The target was a pentapeptide repeat-containing protein from Corynebacterium mastitidis.

Target sequence: MPLNFCGKNVSILESYSGEDFSHQNLDMLSAYGLTIENVSFKGSSLRHAGFTLSTLINVDFTDADLRDAWLDDTELDGCIFTNADLRGAKLEMSNITPEQLRSARTDETTRLHC

Starting minibinder sequence: SARRRRKKEQLQRAKRELQVAVQDLKRQMEAAGQEPTPEALRAAGLETAIEIFRANGVTSDRIILSSLMDAIIAALQ

The two are predicted to dock like this:
Amino acid sequence: MPLNFCGKNVSILESYSGEDFSHQNLDMLSAYGLTIENVSFKGSSLRHAGFTLSTLINVDFTDADLRDAWLDDTELDGCIFTNADLRGAKLEMSNITPEQLRSARTDETTRLHC
Amino acid sequence: SARRRRKKEQLQRAKRELQVAVQDLKRQMEAAGQEPTPEALRAAGLETAIEIFRANGVTSDRIILSSLMDAIIAALQ
């Protein structure tokens, strides 16, 4: 089982930059209200992960499983969602762009803000 | 926005309070001769965590709150 690195040091993760968390099982990762920049989650499982109120800058979610993840009230500047699975994800009040959404897998369960 | 900033401040305060509460619980268990296993800390602290988040106006899924508890407990090992 991959280590839930972000949850070990919630306060330390607020300034985390440049880390590679690709191809990890990070389901239920607890990353609420953090600033995370230049981090890779490529191919990682992030089901039910909590990013509520986080500022995510240049974070790579390519091929990530984000089903049922909490991305509400997030800033997602420069984040890559290519082939990410956003079914069931909560994106209300986020600044996700149409381009980011088009690159990802979504369905009617994906919660979007008008 | 001001709303987002306020919610973020509420969440950060709740997280700090929870970290302190779990640390105190661990010390209390050790002082009582009890082993502060992750399972014991999680069980004893869950209701406190719920109340801390409620008192700070933070609405969270119980699964996500439980995940945060586990993360805090792991950081203390």

All structures and effects on binding described here came from a prediction model, not from laboratory measurement.

The first candidate changed Q to E at position 28 of the binder, away from the interface on helix 1, and I to T at position 64, where helix 3 rested against target Y32 and W70. The pair was predicted to be harmless but no better, and the parent sequence was kept. T64 lost W70 but hydrogen-bonded to Y32, perhaps an even trade.

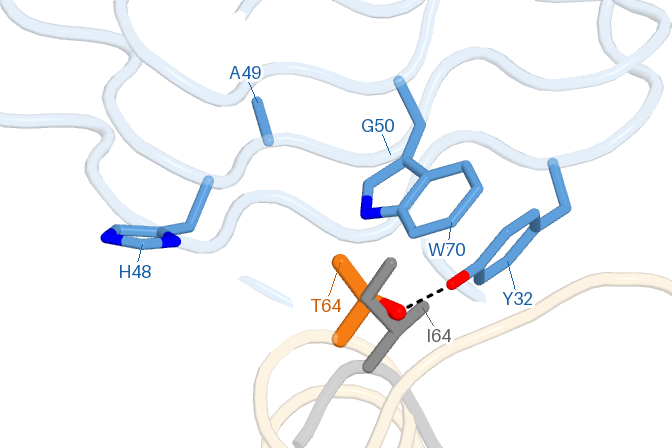
I to T at position 64 near target Y32 and W70, with the old side chain gray, the new one orange and target residues blue. Each close-up shows one of several predicted models, with close polar atoms joined by dashes; the text counts only contacts that most of the models share.

Next came K to R at position 8, beside target G33, and L to E at position 68, which grazed target S30. The modelled interface improved, and this became the parent sequence. In a shifted pose, R8 hydrogen-bonded to target T35 and the L34 and L53 backbone, while E68 bonded to S30 and met target I12. Either edit's polar contacts might have outweighed the losses elsewhere.

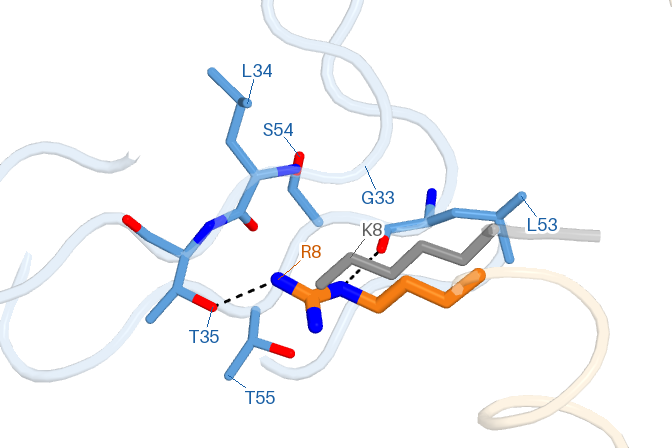
K to R at position 8, with target G33, L34, T35 and L53.

Binder R4 formed a salt bridge with target E75 and hydrogen bonds to T55 and the backbone of L53, S54 and D73. A candidate combined R to K at position 4 with I to E at position 64 (against target Y32 and T52), E to L at position 68 (against I12 and S30) and A to E at position 74 (skimming M1). It was far less likely to bind, by the model, and could not be placed reliably. Lysine cannot reproduce arginine's spread of hydrogen bonds, though any of the edits may have contributed.

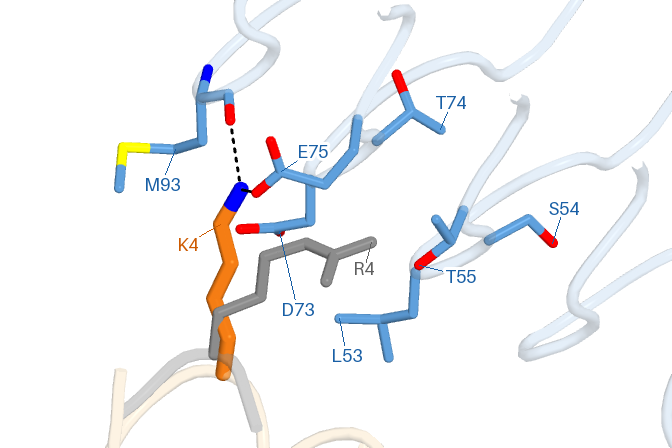
R to K at position 4, with target T55, D73 and E75.

R to L at position 4 altered the same network, alongside A to I at position 75, which brushed target N9. The pair was predicted to be very harmful, and no dependable arrangement emerged. Leucine offers neither charge nor side-chain hydrogen bonds, a likely mismatch for this acidic site.

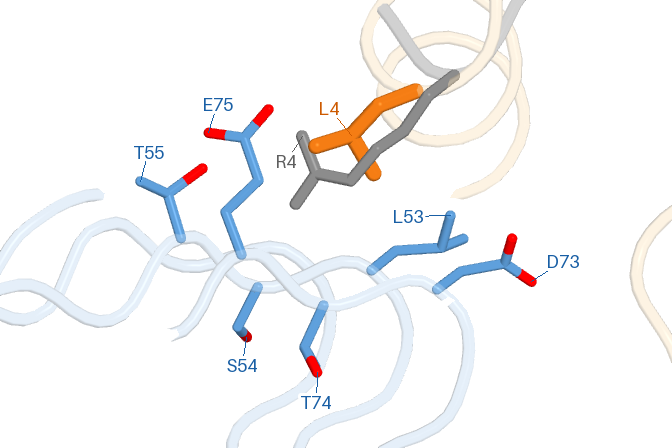
R to L at position 4, with target T55, D73 and E75.

Another candidate put R to W at position 4, by target E75, and K to G at position 15, where lysine bonded to the backbone of target I12 and Y32. It added A to K at position 71 and A to V at position 75, near target P2 and N9 respectively. It was far inferior by the score, with no trustworthy pose. Tryptophan's uncharged bulk and glycine's tendency to loosen helices were both plausible causes.

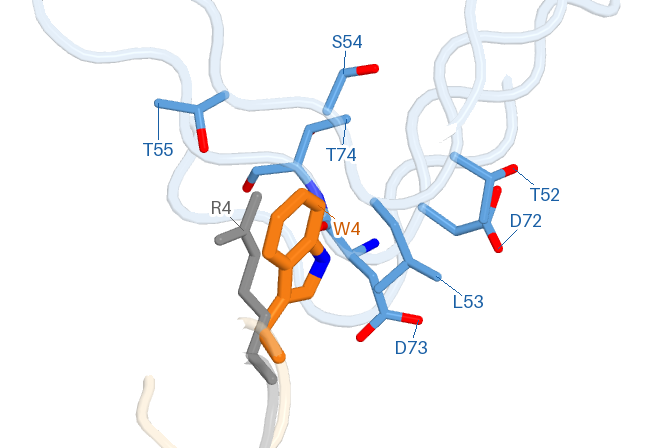
R to W at position 4, laid onto the parent's pose near target L53, T55 and D73.

R to L at position 8 and K to W at position 15 replaced residues that hydrogen-bonded around target T35 and Y32 respectively. Together they were predicted to weaken binding greatly. The model found no convincing placement, possibly because two flexible hydrogen-bond donors went at once.

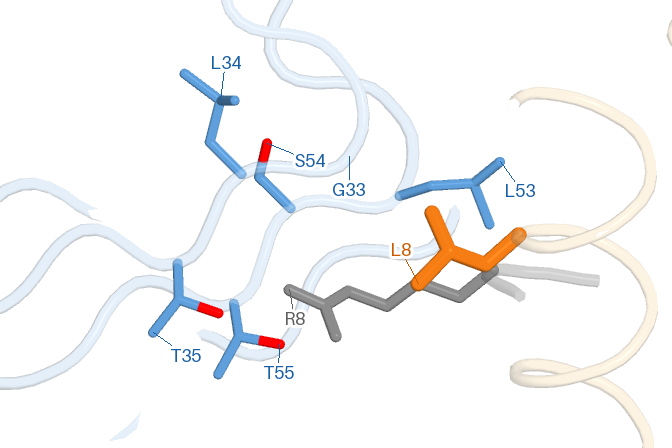
R to L at position 8, with target L34, T35 and L53.

K to I at position 15 was then tried alone, at the site beside target I12 and Y32. It was predicted to be helpful and was carried forward. I15 gave up the backbone bonds and nestled against target I12 and L13, while binder S67 gained a bond to target S30. A compact hydrophobic side chain apparently suited these aliphatic neighbours.

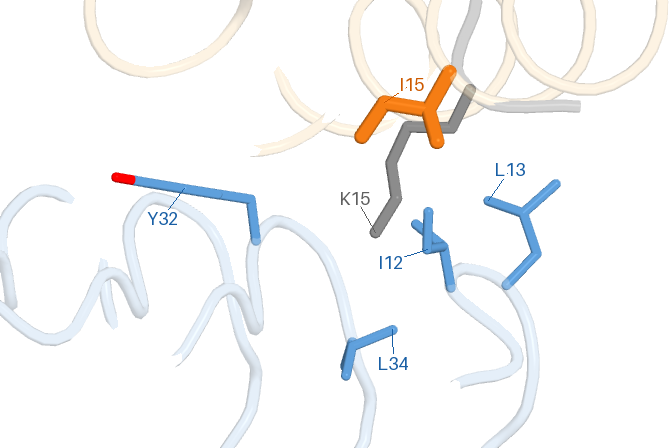
K to I at position 15, with target I12, L13 and Y32.

The following candidate reversed that edit, with I to K at position 15. It also made D to R at position 61, which had no lasting contact, S to T at position 67, by target S30 and Y32, and A to I at position 71, just reaching S30. Superior by the score, it became the parent sequence. The binder shifted: K15 regained the Y32 backbone, I71 met target I12, and binder R62 engaged target Y32, T52 and W70. R61 stayed free and T67 made only glancing contact, so the benefit may have come from I71 or the new seating.

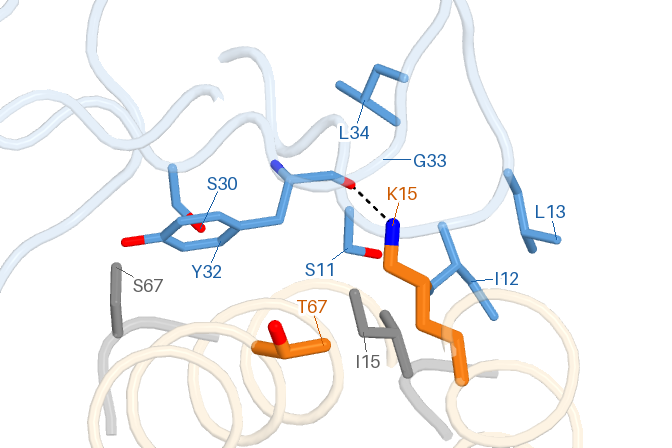
I to K at position 15 and S to T at position 67, with target I12, S30 and Y32.

K to Y at position 7 replaced a lysine that lay on target L53 and paired with D73, while Q to H at position 19 replaced a neighbour of target I12 and L13. The modelled interface deteriorated sharply. Y7 kept L53 but lacked the salt bridge, and H19 lost steady contact; either loss could have mattered.

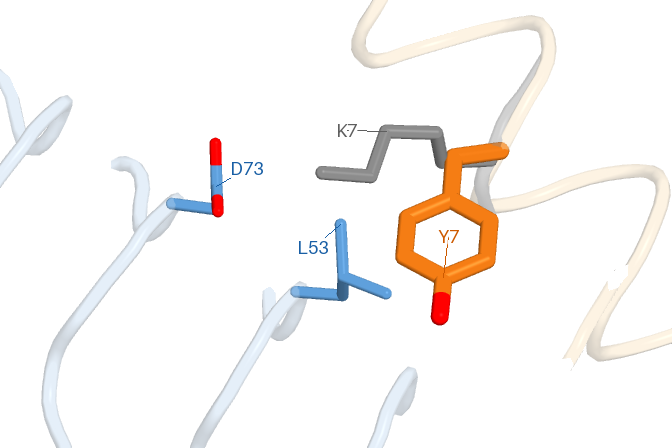
K to Y at position 7, with target L53 and D73.

R to K at position 8, where arginine held target T35 and nearby backbone, was paired with T to S at position 67, on the fringe of target I12 and Y32. This candidate was more likely to bind, by the model, and became the parent sequence. Binder K8 bonded to target T35 and T55, S67 made no stable contact, and binder Q12 reached target E14. Because R4 lost backbone bonds and K7 its salt bridge, the contacts did not clearly explain the gain.

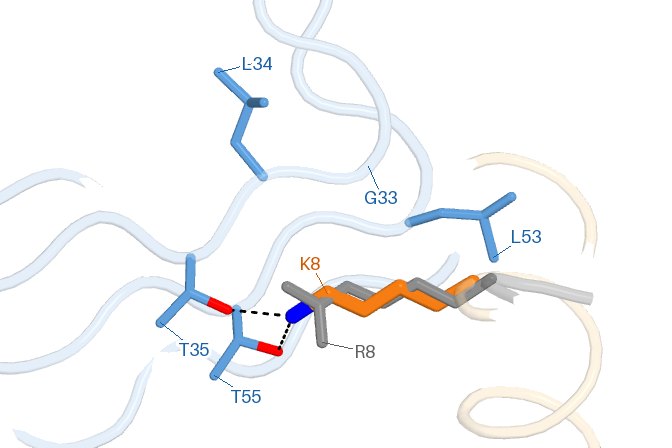
R to K at position 8, with target G33, T35 and T55.

The next edits were R to P at position 3, R to K at position 4, K to N at position 7 and D to G at position 70. The two arginines had paired with target D73 and E75, K7 touched target L53, and D70 met target V10 and S30. The set was predicted to be strongly harmful. The pose moved, and although K4 found the backbone of target M93 and N7 retained L53, both salt bridges and D70's bond to S30 vanished. Proline and glycine may also have unsettled the helices.

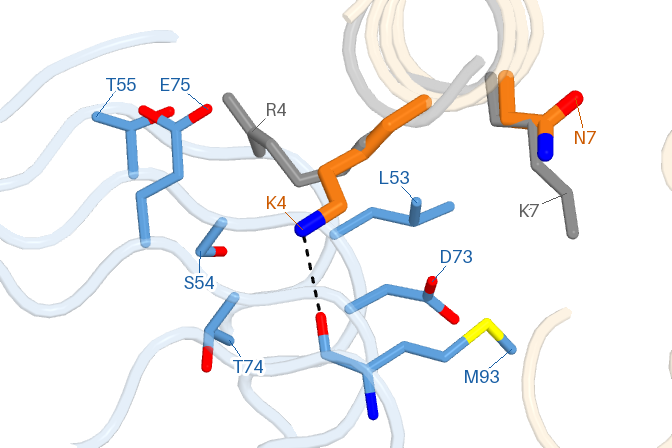
R to K at position 4 and K to N at position 7, with target L53, D73, E75 and M93.

R to Q at position 4 and K to E at position 8 changed both partners of target T55. With them came D to N at position 70, by target S30, and Q to E at position 77, which grazed the target's K8. The candidate was much less likely to bind, by the model, and its placement was uncertain. Swapping positive charge for neutral and negative groups near an acidic patch probably contributed.

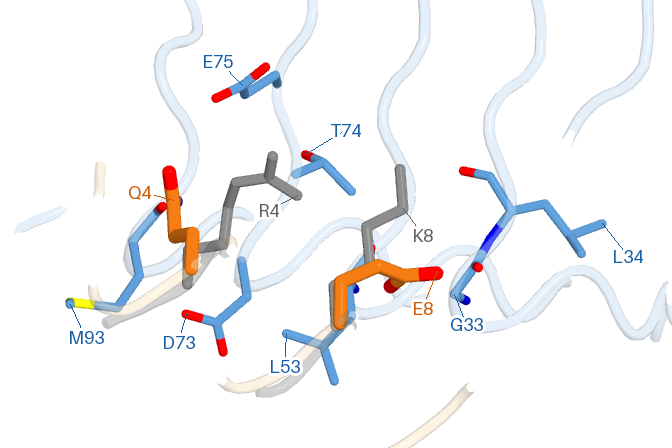
R to Q at position 4 and K to E at position 8, laid onto the parent's pose near target G33, D73 and E75.

S to M at position 66 replaced a serine that bonded to target S30 and touched Y32. This single edit was predicted to weaken binding. M66 still met Y32, but the hydrogen bond was gone and binder R62 no longer lay against that tyrosine, suggesting that a small hydroxyl fitted better.

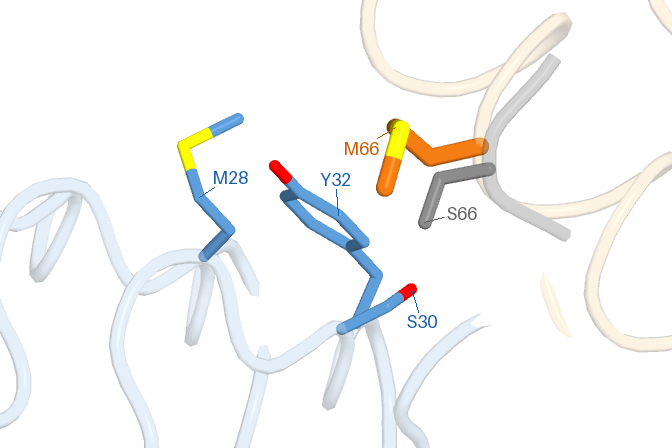
S to M at position 66, with target M28, S30 and Y32.

K to R at position 8, between target T35 and T55, was revisited with M to L at position 69, outside the interface. The result was far inferior by the score. L69 stayed out of contact, R8 recovered its backbone bonds, and in the shifted pose binder R62 lost target Y32. Local gains on helix 1 may have come at the expense of helix 3.

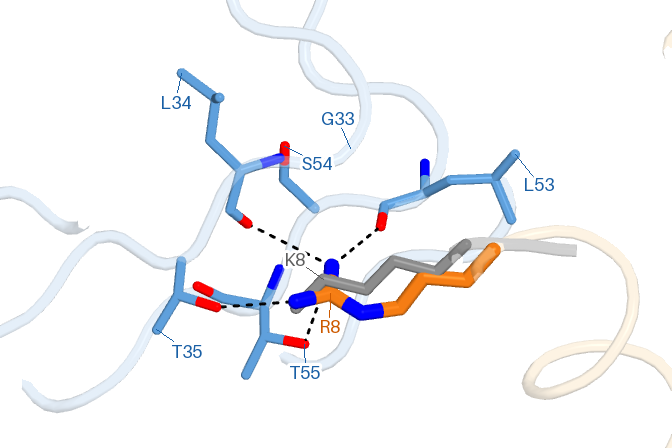
K to R at position 8, with target L34, T35, L53 and T55.

D to E at position 24 lengthened a helix 1 residue with no regular target partner. It was predicted to be neutral and was not retained. E24 also stayed clear of the target, and the loss of binder R3's salt bridge and Q19's contact with target I12 suggested that these were dispensable.

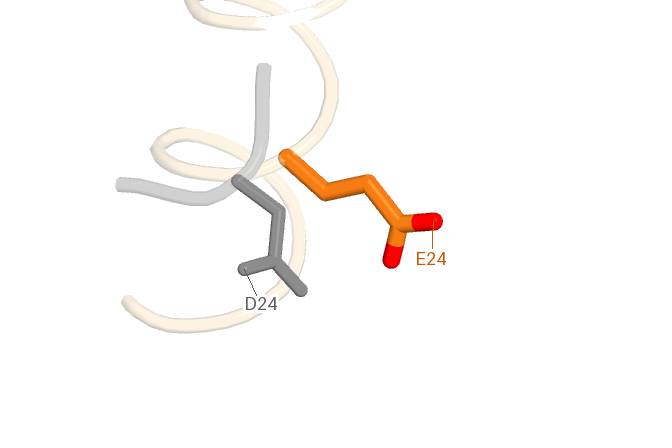
D to E at position 24, with no target residue near enough to draw.

Q to N at position 10, off the interface, accompanied R to L at position 62, where arginine bonded to target Y32 and T52 and leaned on W70. The modelled interface deteriorated. Neither new residue held the target, and the binder moved. New salt bridges from binder K7 and R61 apparently could not replace the grip of R62 and I63 around Y32.

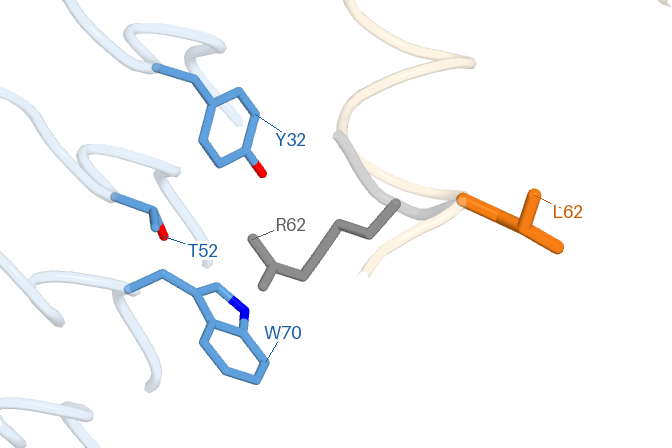
R to L at position 62, with target Y32, T52 and W70.

K to R at position 8, by target T35 and T55, was then combined with S to M at position 66, by target S30 and Y32. The pair was predicted to weaken binding severely. R8 added backbone bonds, but the pose shifted, M66 lacked the S30 bond, and binder Q12 left target E14. Since M66 alone had cost less, arginine probably added to the harm.

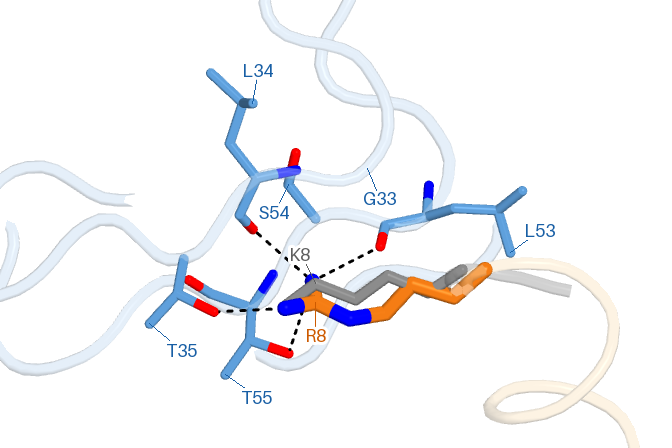
K to R at position 8, with target L34, T35, L53 and T55.

The best design overall was the tenth candidate, far superior to the start by the score. After the reversals, it retained D to R at position 61, L to E at position 68 and A to I at position 71, none of them tested alone.

Final sequence: SARRRRKKEQLQRAKRELQVAVQDLKRQMEAAGQEPTPEALRAAGLETAIEIFRANGVTSRRIILSSEMDIIIAALQ

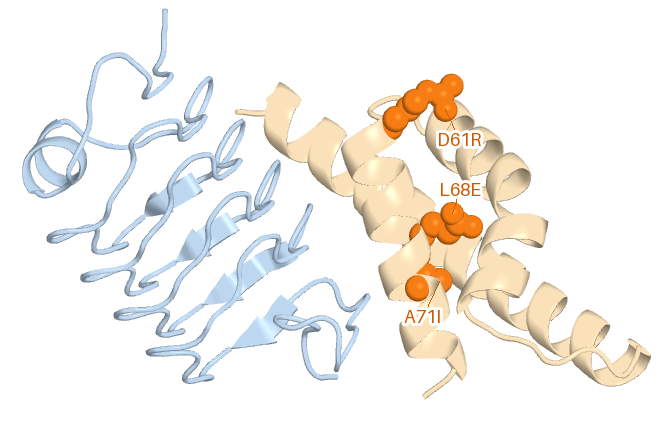
The final complex, with the target pale blue, the binder pale orange and side chains that differ from the start as orange spheres.

On binder helix 1, the predictions favored arginine at position 4, facing target D73 and E75; every candidate that replaced it fared far worse, though always with other edits. Position 8 suited a positive hydrogen-bond donor near target T35 and T55, preferably lysine in the final pose. Position 15 accepted lysine for backbone bonding or isoleucine for hydrophobic contact, with isoleucine ahead in the only direct comparison.

On helix 3, they favored arginine at position 62 against target Y32, T52 and W70, and a small hydroxyl at position 66 for target S30, with hydrophobic I63 and acidic D70 adding contacts. They argued against stripping positive charge from the start of helix 1, putting hydrophobic residues at position 62 or 66, and adding bonds on one helix that unseat the other.